# Substitutions in a minibinder against a DUF2470 protein

The starting design is a 76-residue minibinder that lies against a DUF2470 domain-containing protein from Planctomycetia, making contact through its second and third helices.

Target sequence: MKLETPDGRLFTLDVDGYEFPDEELGPTEDNPADEFESGRFLIVSHTFCNSDGEWRASGPTMTTSELQRLAEWLESIRDSNVSQSGVYFTERDLEFTVDDSGSILRVHVFRDFLPSWIGSADAVTIDFPIACVQFDRVIESLRLQLTQFPGRPPIQDATEQTDEREPE

Starting binder: MGKLTEKEKKTIEESIELIEKYKGKKLNVKDFETEDKIKFLNNKLYRVSVTTDDEEIKEEALELMRLLVNIVKSHQ

Predicted starting complex, target first:
């Protein structure tokens, strides 16, 4: 995924893989991790550029399901059907928002993803005019990465209908 | 013993504080801010449980995760 402007503002999102590719995932009596998608995080690489400089960060930015929600949210903006002002992640290093006018896509950078040259500031933002965003290419990039790194196992048991699987 | 980073120690401390705050209490079903903090802490504790080679630290992290999950599951 790439966001850019003619004046050189930049944000990239490239999934490198699963944070814990070898861990057993799924419900077990001894594993409390399944409730909050613990262990389902992706390692994601980013490049950022604003007027003050360019920097890179990598880490467990989001789960597979959070990446899916980002793609869906970007689709809602493309289609002028925005139901939410932003996408928020459990790890809190990154957020995406759209302003009240729906004209600016804002990337918020926090905590471990802040540039090393940042002083006492708690956040950095990078603004992308909606007119500069190539939504179809961005969404296609996220969808391809979701195909390469699907959920393990699928996380949707709590959302099934009353006639879902056979319960005991 | 001294295998915990300062960030990991803070995660454990914040988890204990939150568990004590909601001891014998119900989380409001619309308190999304607290639920998100619980998820954040739970994920940090999971990373401790997977990466530590100290069995006592691993068991503490897993127990704290169970207690945090119970706060969210018991909200009414």
């Amino acid at each position: 995924m790439k966001l850019e402007t003619p004046d050189g503002r930049l944000f990239t999102l490239d999934v490198d893989g699963y944070e814990f590719p070898d861990e057993e995932l799924g419900p077990t009596e001894d594993n409390p991790a399944d409730e909050f998608e613990s262990g389902r995080f992706l390692i994601v690489s980013h490049t950022f550029c604003n007027s003050d400089g360019e920097w890179r960060a990598s880490g467990p930015t989001m789960t597979t399901s959070e990446l899916q929600r980002l793609a869906e949210w970007l689709e809602s903006i493309r289609d002028s059907n925005v139901s939410q002002s932003g996408v928020y992640f459990t790890e809190r290093d990154l957020e995406f928002t759209v302003d009240d006018s729906g004209s600016i896509l804002r990337v918020h950078v926090f905590r471990d993803f802040l540039p090393s040259w940042i002083g006492s500031a708690d956040a950095v933002t990078i603004d992308f005019p909606i007119a500069c965003v190539q939504f179809d290419r961005v969404i296609e990039s996220l969808r391809l990465q979701l195909t390469q790194f699907p959920g393990r196992p699928p996380i949707q048991d709590a959302t099934e209908q009353t006639d879902e699987r056979e319960p005991e | 013993m001294g295998k915990l980073t300062e960030k990991e120690k803070k995660t454990i401390e914040e988890s204990i504080e939150l568990i004590e705050k909601y001891k014998g209490k119900k989380l409001n079903v619309k308190d999304f801010e607290t639920e998100d903090k619980i998820k954040f802490l739970n994920n940090k504790l999971y990373r401790v449980s997977v990466t530590t080679d100290d069995e006592e630290i691993k068991e503490e992290a897993l127990e704290l995760m169970r207690l945090l999950v119970n706060i969210v599951k018991s909200h009414q």

On binder helix 2, I38, K39 and N42 gather around target F36, while N42 and N43 hydrogen-bond to target S38. Binder Y46, R47 and V50 meet target F20, with R47 also forming salt bridges to target E19 and E91. Helix 3 lays M65, R66, V69, V72 and K73 along the target surface from P32 to F36.

Every structure and binding effect described here is computed, not measured. Each round alters the best design so far, called the template, and is judged against it.

## Round 1: N42->G

In the model, N42->G makes the binder neither more nor less sticky toward the target. The asparagine, on helix 2, rests against target F36 and hydrogen-bonds to S38, whereas glycine only grazes them. Binder K73 also loses its salt bridge to target E35, while binder T51 reaches target F20. The asparagine side chain appears dispensable, but with no gain the template keeps it.

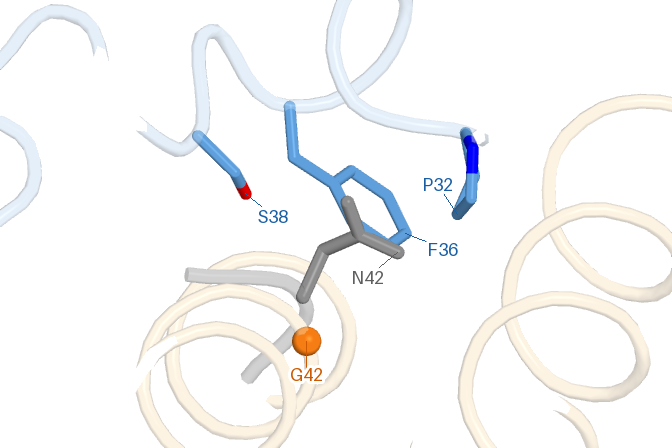
N42->G beside target P32, F36 and S38, with the old side chain in gray, the new one in orange and target residues in blue. In every panel, a dashed line is a polar contact in that particular model; the description keeps to bonds found in a majority of the models.

## Round 2: R47->K

The model suggests that R47->K lowers affinity. The arginine, on helix 2, lies against target F20 and P60 and pairs with both E19 and E91. The lysine variant has no reliably predicted pose, so its contacts cannot be read. Lysine keeps the charge but lacks arginine's broad, flat tip, so charge alone seems insufficient here. R47 stays.

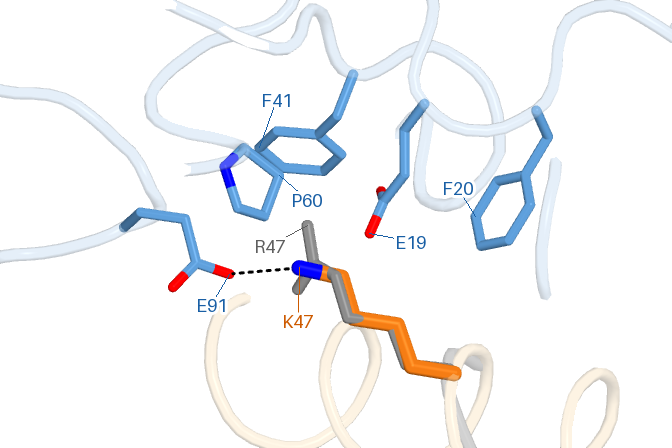
R47->K with target E19, F20, F41, P60 and E91.

## Round 3: N43->H

With N43->H, the binder is predicted to outperform the template by a wide margin. The asparagine, on helix 2, hydrogen-bonds to target S38 and touches F41. Histidine keeps the F41 contact, extends to P60, and hydrogen-bonds to E19 and E91. Its ring plausibly suits this site by offering polar nitrogens to the glutamates and a flat face to the nonpolar residues.

Binder R47 gives up target P60 and E91, while binder D36 gains a hydrogen bond to target Y88. H43 enters the template.

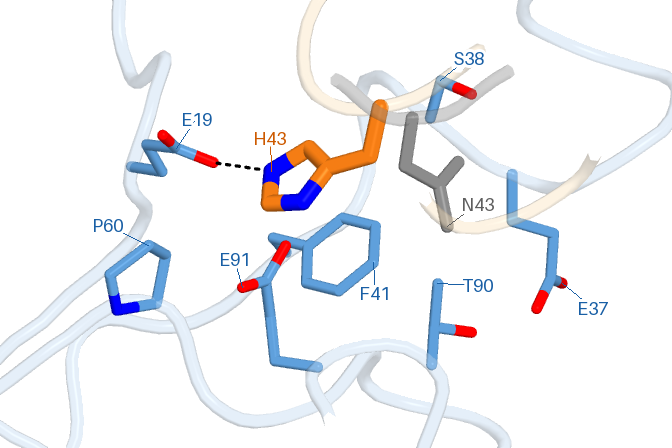
N43->H with target E19, E37, S38, F41, P60, T90 and E91.

## Round 4: F40->H

As a result of F40->H, predicted affinity increases. This helix 2 phenylalanine, which touches target R111 in the starting design, now lies against target E91. Histidine preserves that contact and adds a hydrogen bond that phenylalanine cannot make. The bond may explain the gain, which comes even though binder K44 loses its salt bridge to the same glutamate. H40 is carried forward.

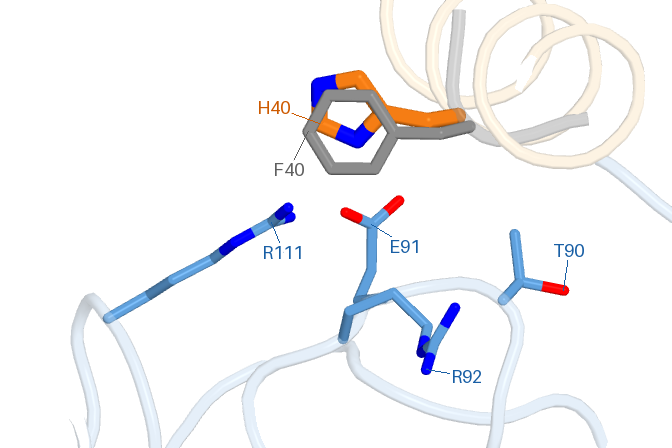
F40->H with target T90, E91, R92 and R111.

## Round 5: V69->I

In a word, the prediction for V69->I is neutral. The valine, on helix 3, sits against target E35 and F36, and the larger isoleucine also reaches P32. Binder R66 regains contact with target P32, but binder M65 loses target A33. The extra carbon seems to redistribute the packing without improving it, and V69 remains.

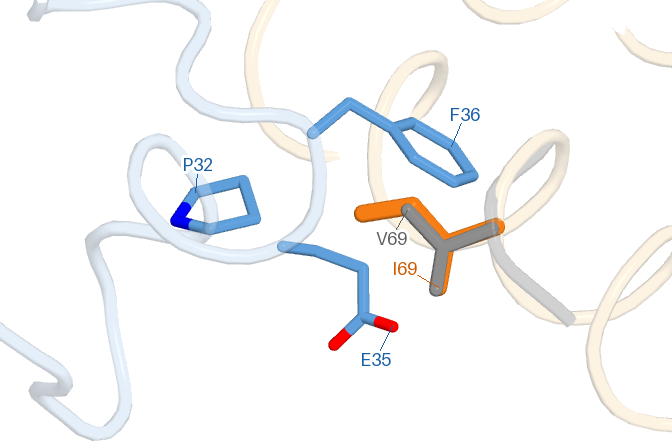
V69->I with target P32, E35 and F36.

## Round 6: H43->G and R47->V

Compared with the template, H43->G together with R47->V is predicted to reduce affinity sharply. No dependable pose emerges. Glycine cannot supply the histidine's hydrogen bonds to target E19 and E91 or its packing against F41 and P60, and valine cannot form the arginine's salt bridge to E19. Stripping both helix 2 positions probably leaves this acidic patch without a partner, although the loss cannot be divided between them. Neither substitution is kept.

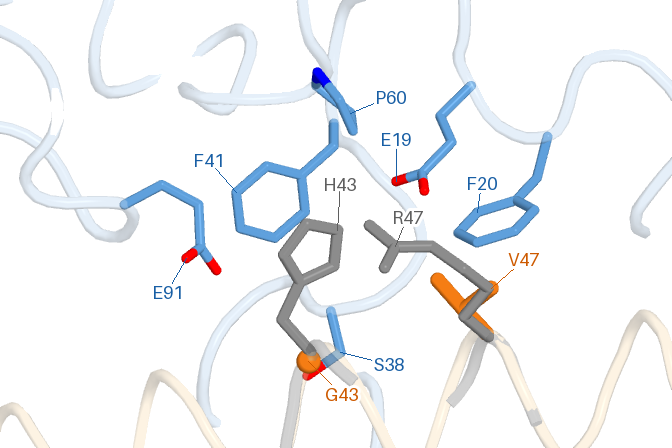
H43->G and R47->V, with the variant laid onto the earlier design's pose, beside target E19, F20, S38, F41, P60 and E91.

## Round 7: F32->Y

F32->Y leaves the modelled binder about as sticky as before. This binder position lies in a loop, where neither phenylalanine nor tyrosine makes lasting contact with the target. The added hydroxyl apparently has nothing to engage, and the template retains F32.

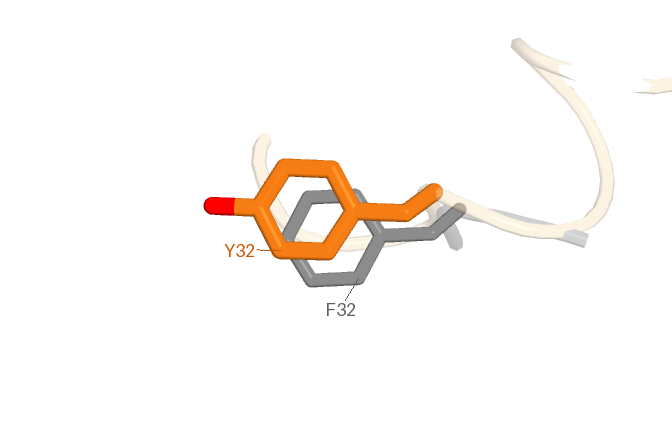
F32->Y, with no target residue near enough to be drawn.

## Round 8: R47->H

The model suggests that R47->H raises affinity. The arginine pairs with target E19 and leans on F20, and histidine keeps only the F20 contact. On helix 3, binder R66 gains a hydrogen bond to the backbone of target D30 and returns to target P32.

With binder H43 already serving the glutamates, a compact ring against F20 may be worth more than the salt bridge. Lysine, tested before H43 was present, offers no such flat surface. H47 joins the template.

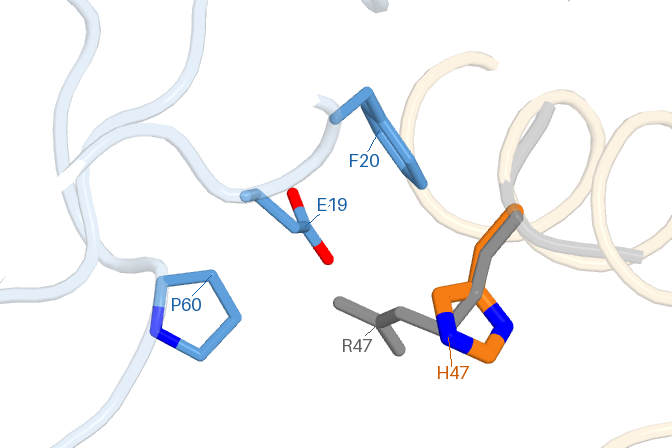
R47->H with target E19, F20 and P60.

## Round 9: K39->G

With K39->G, the binder is predicted to underperform the template. The lysine, on helix 2, lies against target F36, presumably through its hydrocarbon stem, while glycine only brushes F36 and T90. The backbone of binder N42 gains a hydrogen bond to target S38, but binder D36 and R66 lose theirs to target Y88 and D30. Lost packing and glycine's tendency to loosen helices could both contribute. K39 is retained.

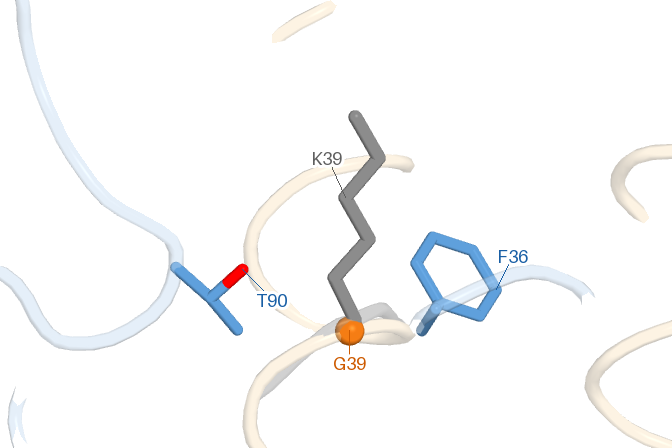
K39->G with target F36 and T90.

## Round 10: F32->Y

When F32->Y is made in the template that now carries H47, predicted affinity holds. Once again, neither ring settles against the target from this binder loop, so the hydroxyl seems to offer nothing. F32 stays.

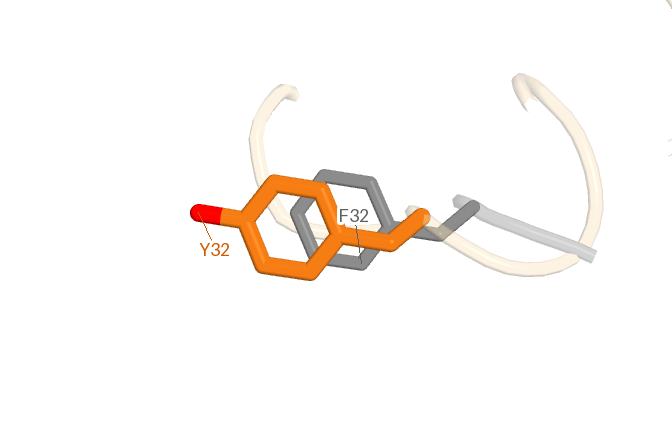
F32->Y, again with no target residue close enough to show.

## Round 11: H40->F and K44->R

The predicted verdict on H40->F with K44->R is, in a word, better. Restoring phenylalanine removes the histidine's hydrogen bond to target E91 but keeps the packing. One helical turn along, a lysine that scarcely reaches E91 becomes an arginine forming salt bridges with target E91 and D112.

A binder loop also engages: K25 pairs with target D112, and the backbones of L27 and N28 hydrogen-bond to target R111. Binder R66 loses its bond to target D30. The broader interface may explain the gain, but neither substitution can be credited alone. Both enter the template.

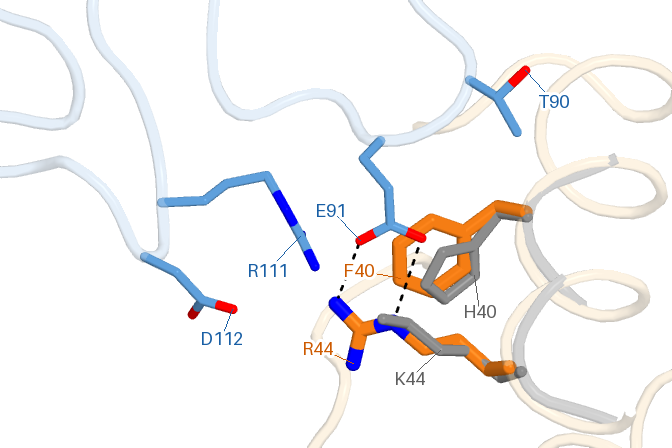
H40->F and K44->R with target T90, E91, R111 and D112.

## Round 12: R44->G

Relative to the template, R44->G is predicted to preserve affinity. Glycine gives up the salt bridges to target E91 and D112 and makes no steady contact in their place. Those bridges therefore seem unlikely to account for the previous gain by themselves. Ion pairs often contribute little overall, because forming them means shedding bound water. With no improvement, R44 remains.

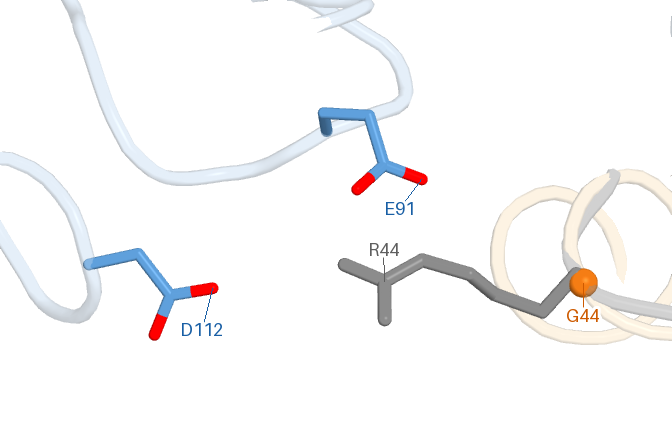
R44->G with target E91 and D112.

## Round 13: L62->R

In the model, L62->R makes little difference to how well the binder sticks. The leucine, on helix 3, hardly reaches target P32. The longer arginine lies against target D30 and hydrogen-bonds to its backbone, but binder K25 loses its salt bridge to target D112. The changes may offset each other, and L62 is kept.

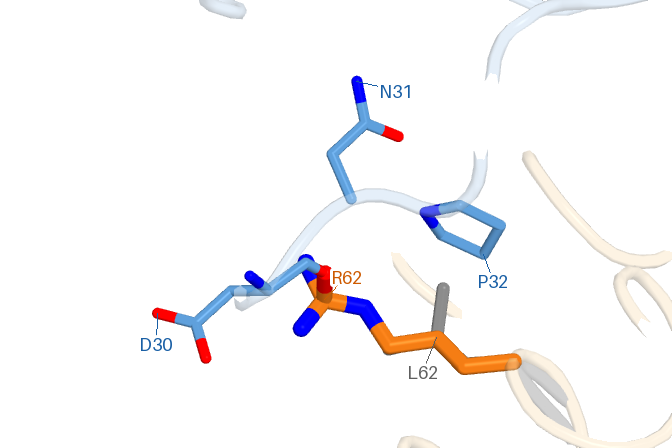
L62->R with target D30, N31 and P32.

## Round 14: H43->R and R44->H

The model suggests that H43->R with R44->H leaves affinity lower than before. Arginine at 43 replaces the hydrogen bonds to target E19 and E91 with salt bridges. It still touches F41 and P60 and reaches T90, but no longer nestles against S38 or E91. Histidine at 44 hydrogen-bonds to target E91 and loses D112.

Since position 44 tolerates glycine, a poorer fit at 43 is a reasonable suspect, though H44 could carry its own cost. The template is unchanged.

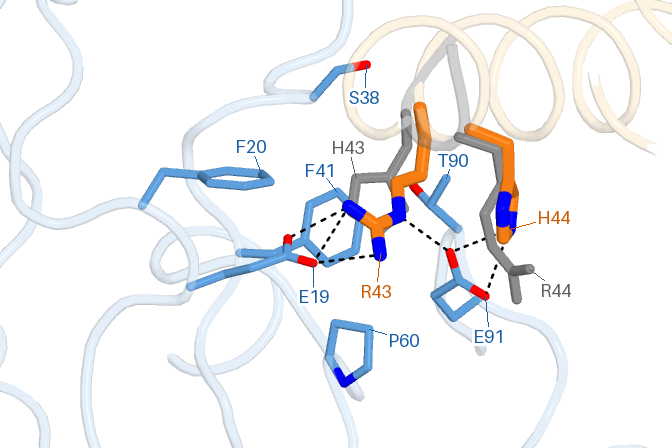
H43->R and R44->H with target E19, F20, S38, F41, P60, T90 and E91.

## Round 15: V72->A

With V72->A, the binder is predicted to perform like the template. Alanine at this helix 3 position still touches target F36, so valine's extra bulk appears unnecessary. Binder K73 loses its salt bridge to target E35, and binder R44 comes near the similarly charged target R111, without evident net cost. V72 stays.

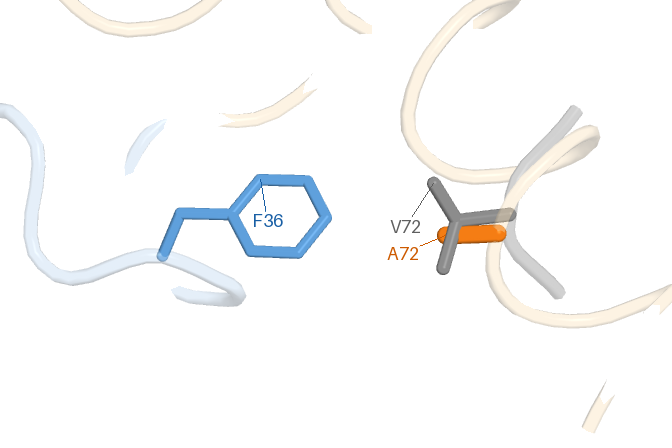
V72->A with target F36.

## Round 16: I38->P and R44->H

As a result of I38->P and R44->H together, computed affinity decreases. Proline touches target F36 as isoleucine does, but it lacks a backbone amide hydrogen and may distort helix 2. Histidine trades the arginine's salt bridges for a hydrogen bond and packing with target E91.

Elsewhere, binder K39 gains contacts with target E66 and T90, while binder D31 approaches another negative charge, target D122. Helix strain, repulsion or H44 itself could be responsible. Both substitutions are discarded.

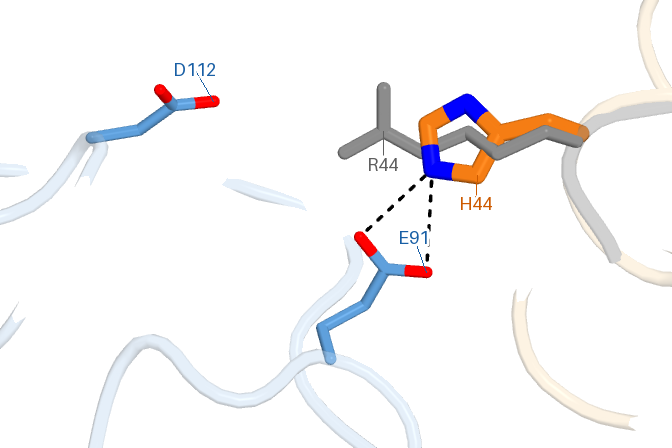
R44->H with target E91 and D112.

## Round 17: R66->F

The prediction for R66->F can be summed up as neutral. The arginine, on helix 3, rests on target P32. Aromatic rings often stack well against proline, but this phenylalanine only skims it. The contact seems to matter little, and R66 remains.

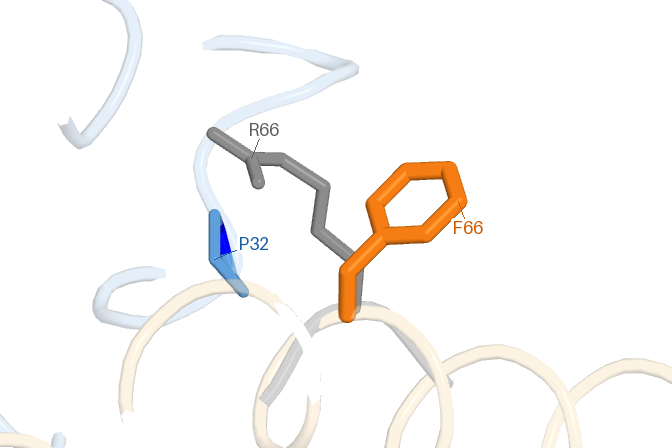
R66->F with target P32.

## Round 18: D36->V

Compared with the template, D36->V is predicted to reduce affinity greatly. The aspartate, on helix 2, hydrogen-bonds to target Y88 and forms a salt bridge with target R92. Valine can do neither and merely touches R92.

Binder K25, L27 and N28 also lose their bonds to target D112 and R111. New contacts from binder K7, F32 and F40, to target D112, Y88 and R111 respectively, do not compensate. The aspartate may therefore help position this whole side of the interface, and it is retained.

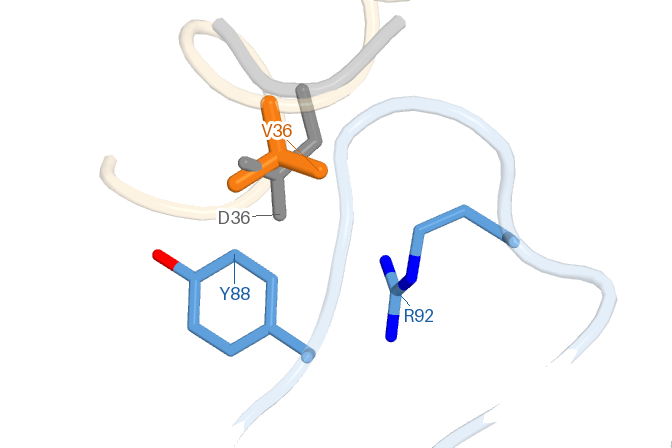
D36->V with target Y88 and R92.

## The final design

The best design is the template from round 11, which is predicted to bind far better than the start and has a confidently modelled interface. It carries N43->H, K44->R and R47->H, with position 40 back at phenylalanine.

Final binder: MGKLTEKEKKTIEESIELIEKYKGKKLNVKDFETEDKIKFLNHRLYHVSVTTDDEEIKEEALELMRLLVNIVKSHQ

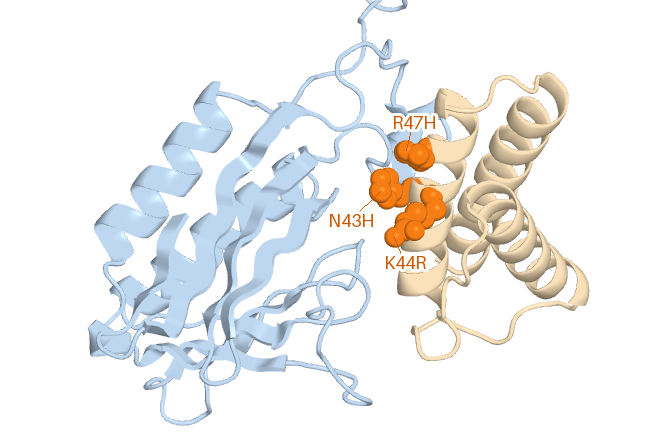
The whole final complex, with the target in pale blue, the binder in pale orange and side chains that differ from the start as orange spheres.

## What this target wants from a binder

The predictions place most of the weight on binder helix 2. They favor histidine at 43, hydrogen-bonding to target E19 and E91 while fitting against F41 and P60, and aspartate at 36, facing target Y88 and R92. With H43 present, they favor histidine at 47 against target F20. Position 39 does better with lysine lying along target F36 than with glycine. At 40, either histidine or phenylalanine can meet target E91, with phenylalanine favored when introduced alongside R44.

Binder Y46 and V50 also cover target F20, and the loop from K25 to N28 engages target R111 and D112, but these positions are untested. Binder positions 32, 42, 44, 62, 66, 69 and 72 each accept a substitution with little predicted effect.

The predictions argue against valine at 36, glycine at 39 and, in the starting background, lysine at 47. They also disfavor the pairs G43 with V47, R43 with H44, and P38 with H44. Although much of this target surface is acidic, extra salt bridges do not reliably help, and the models tend to favor side chains that combine suitable polar groups with a close fit.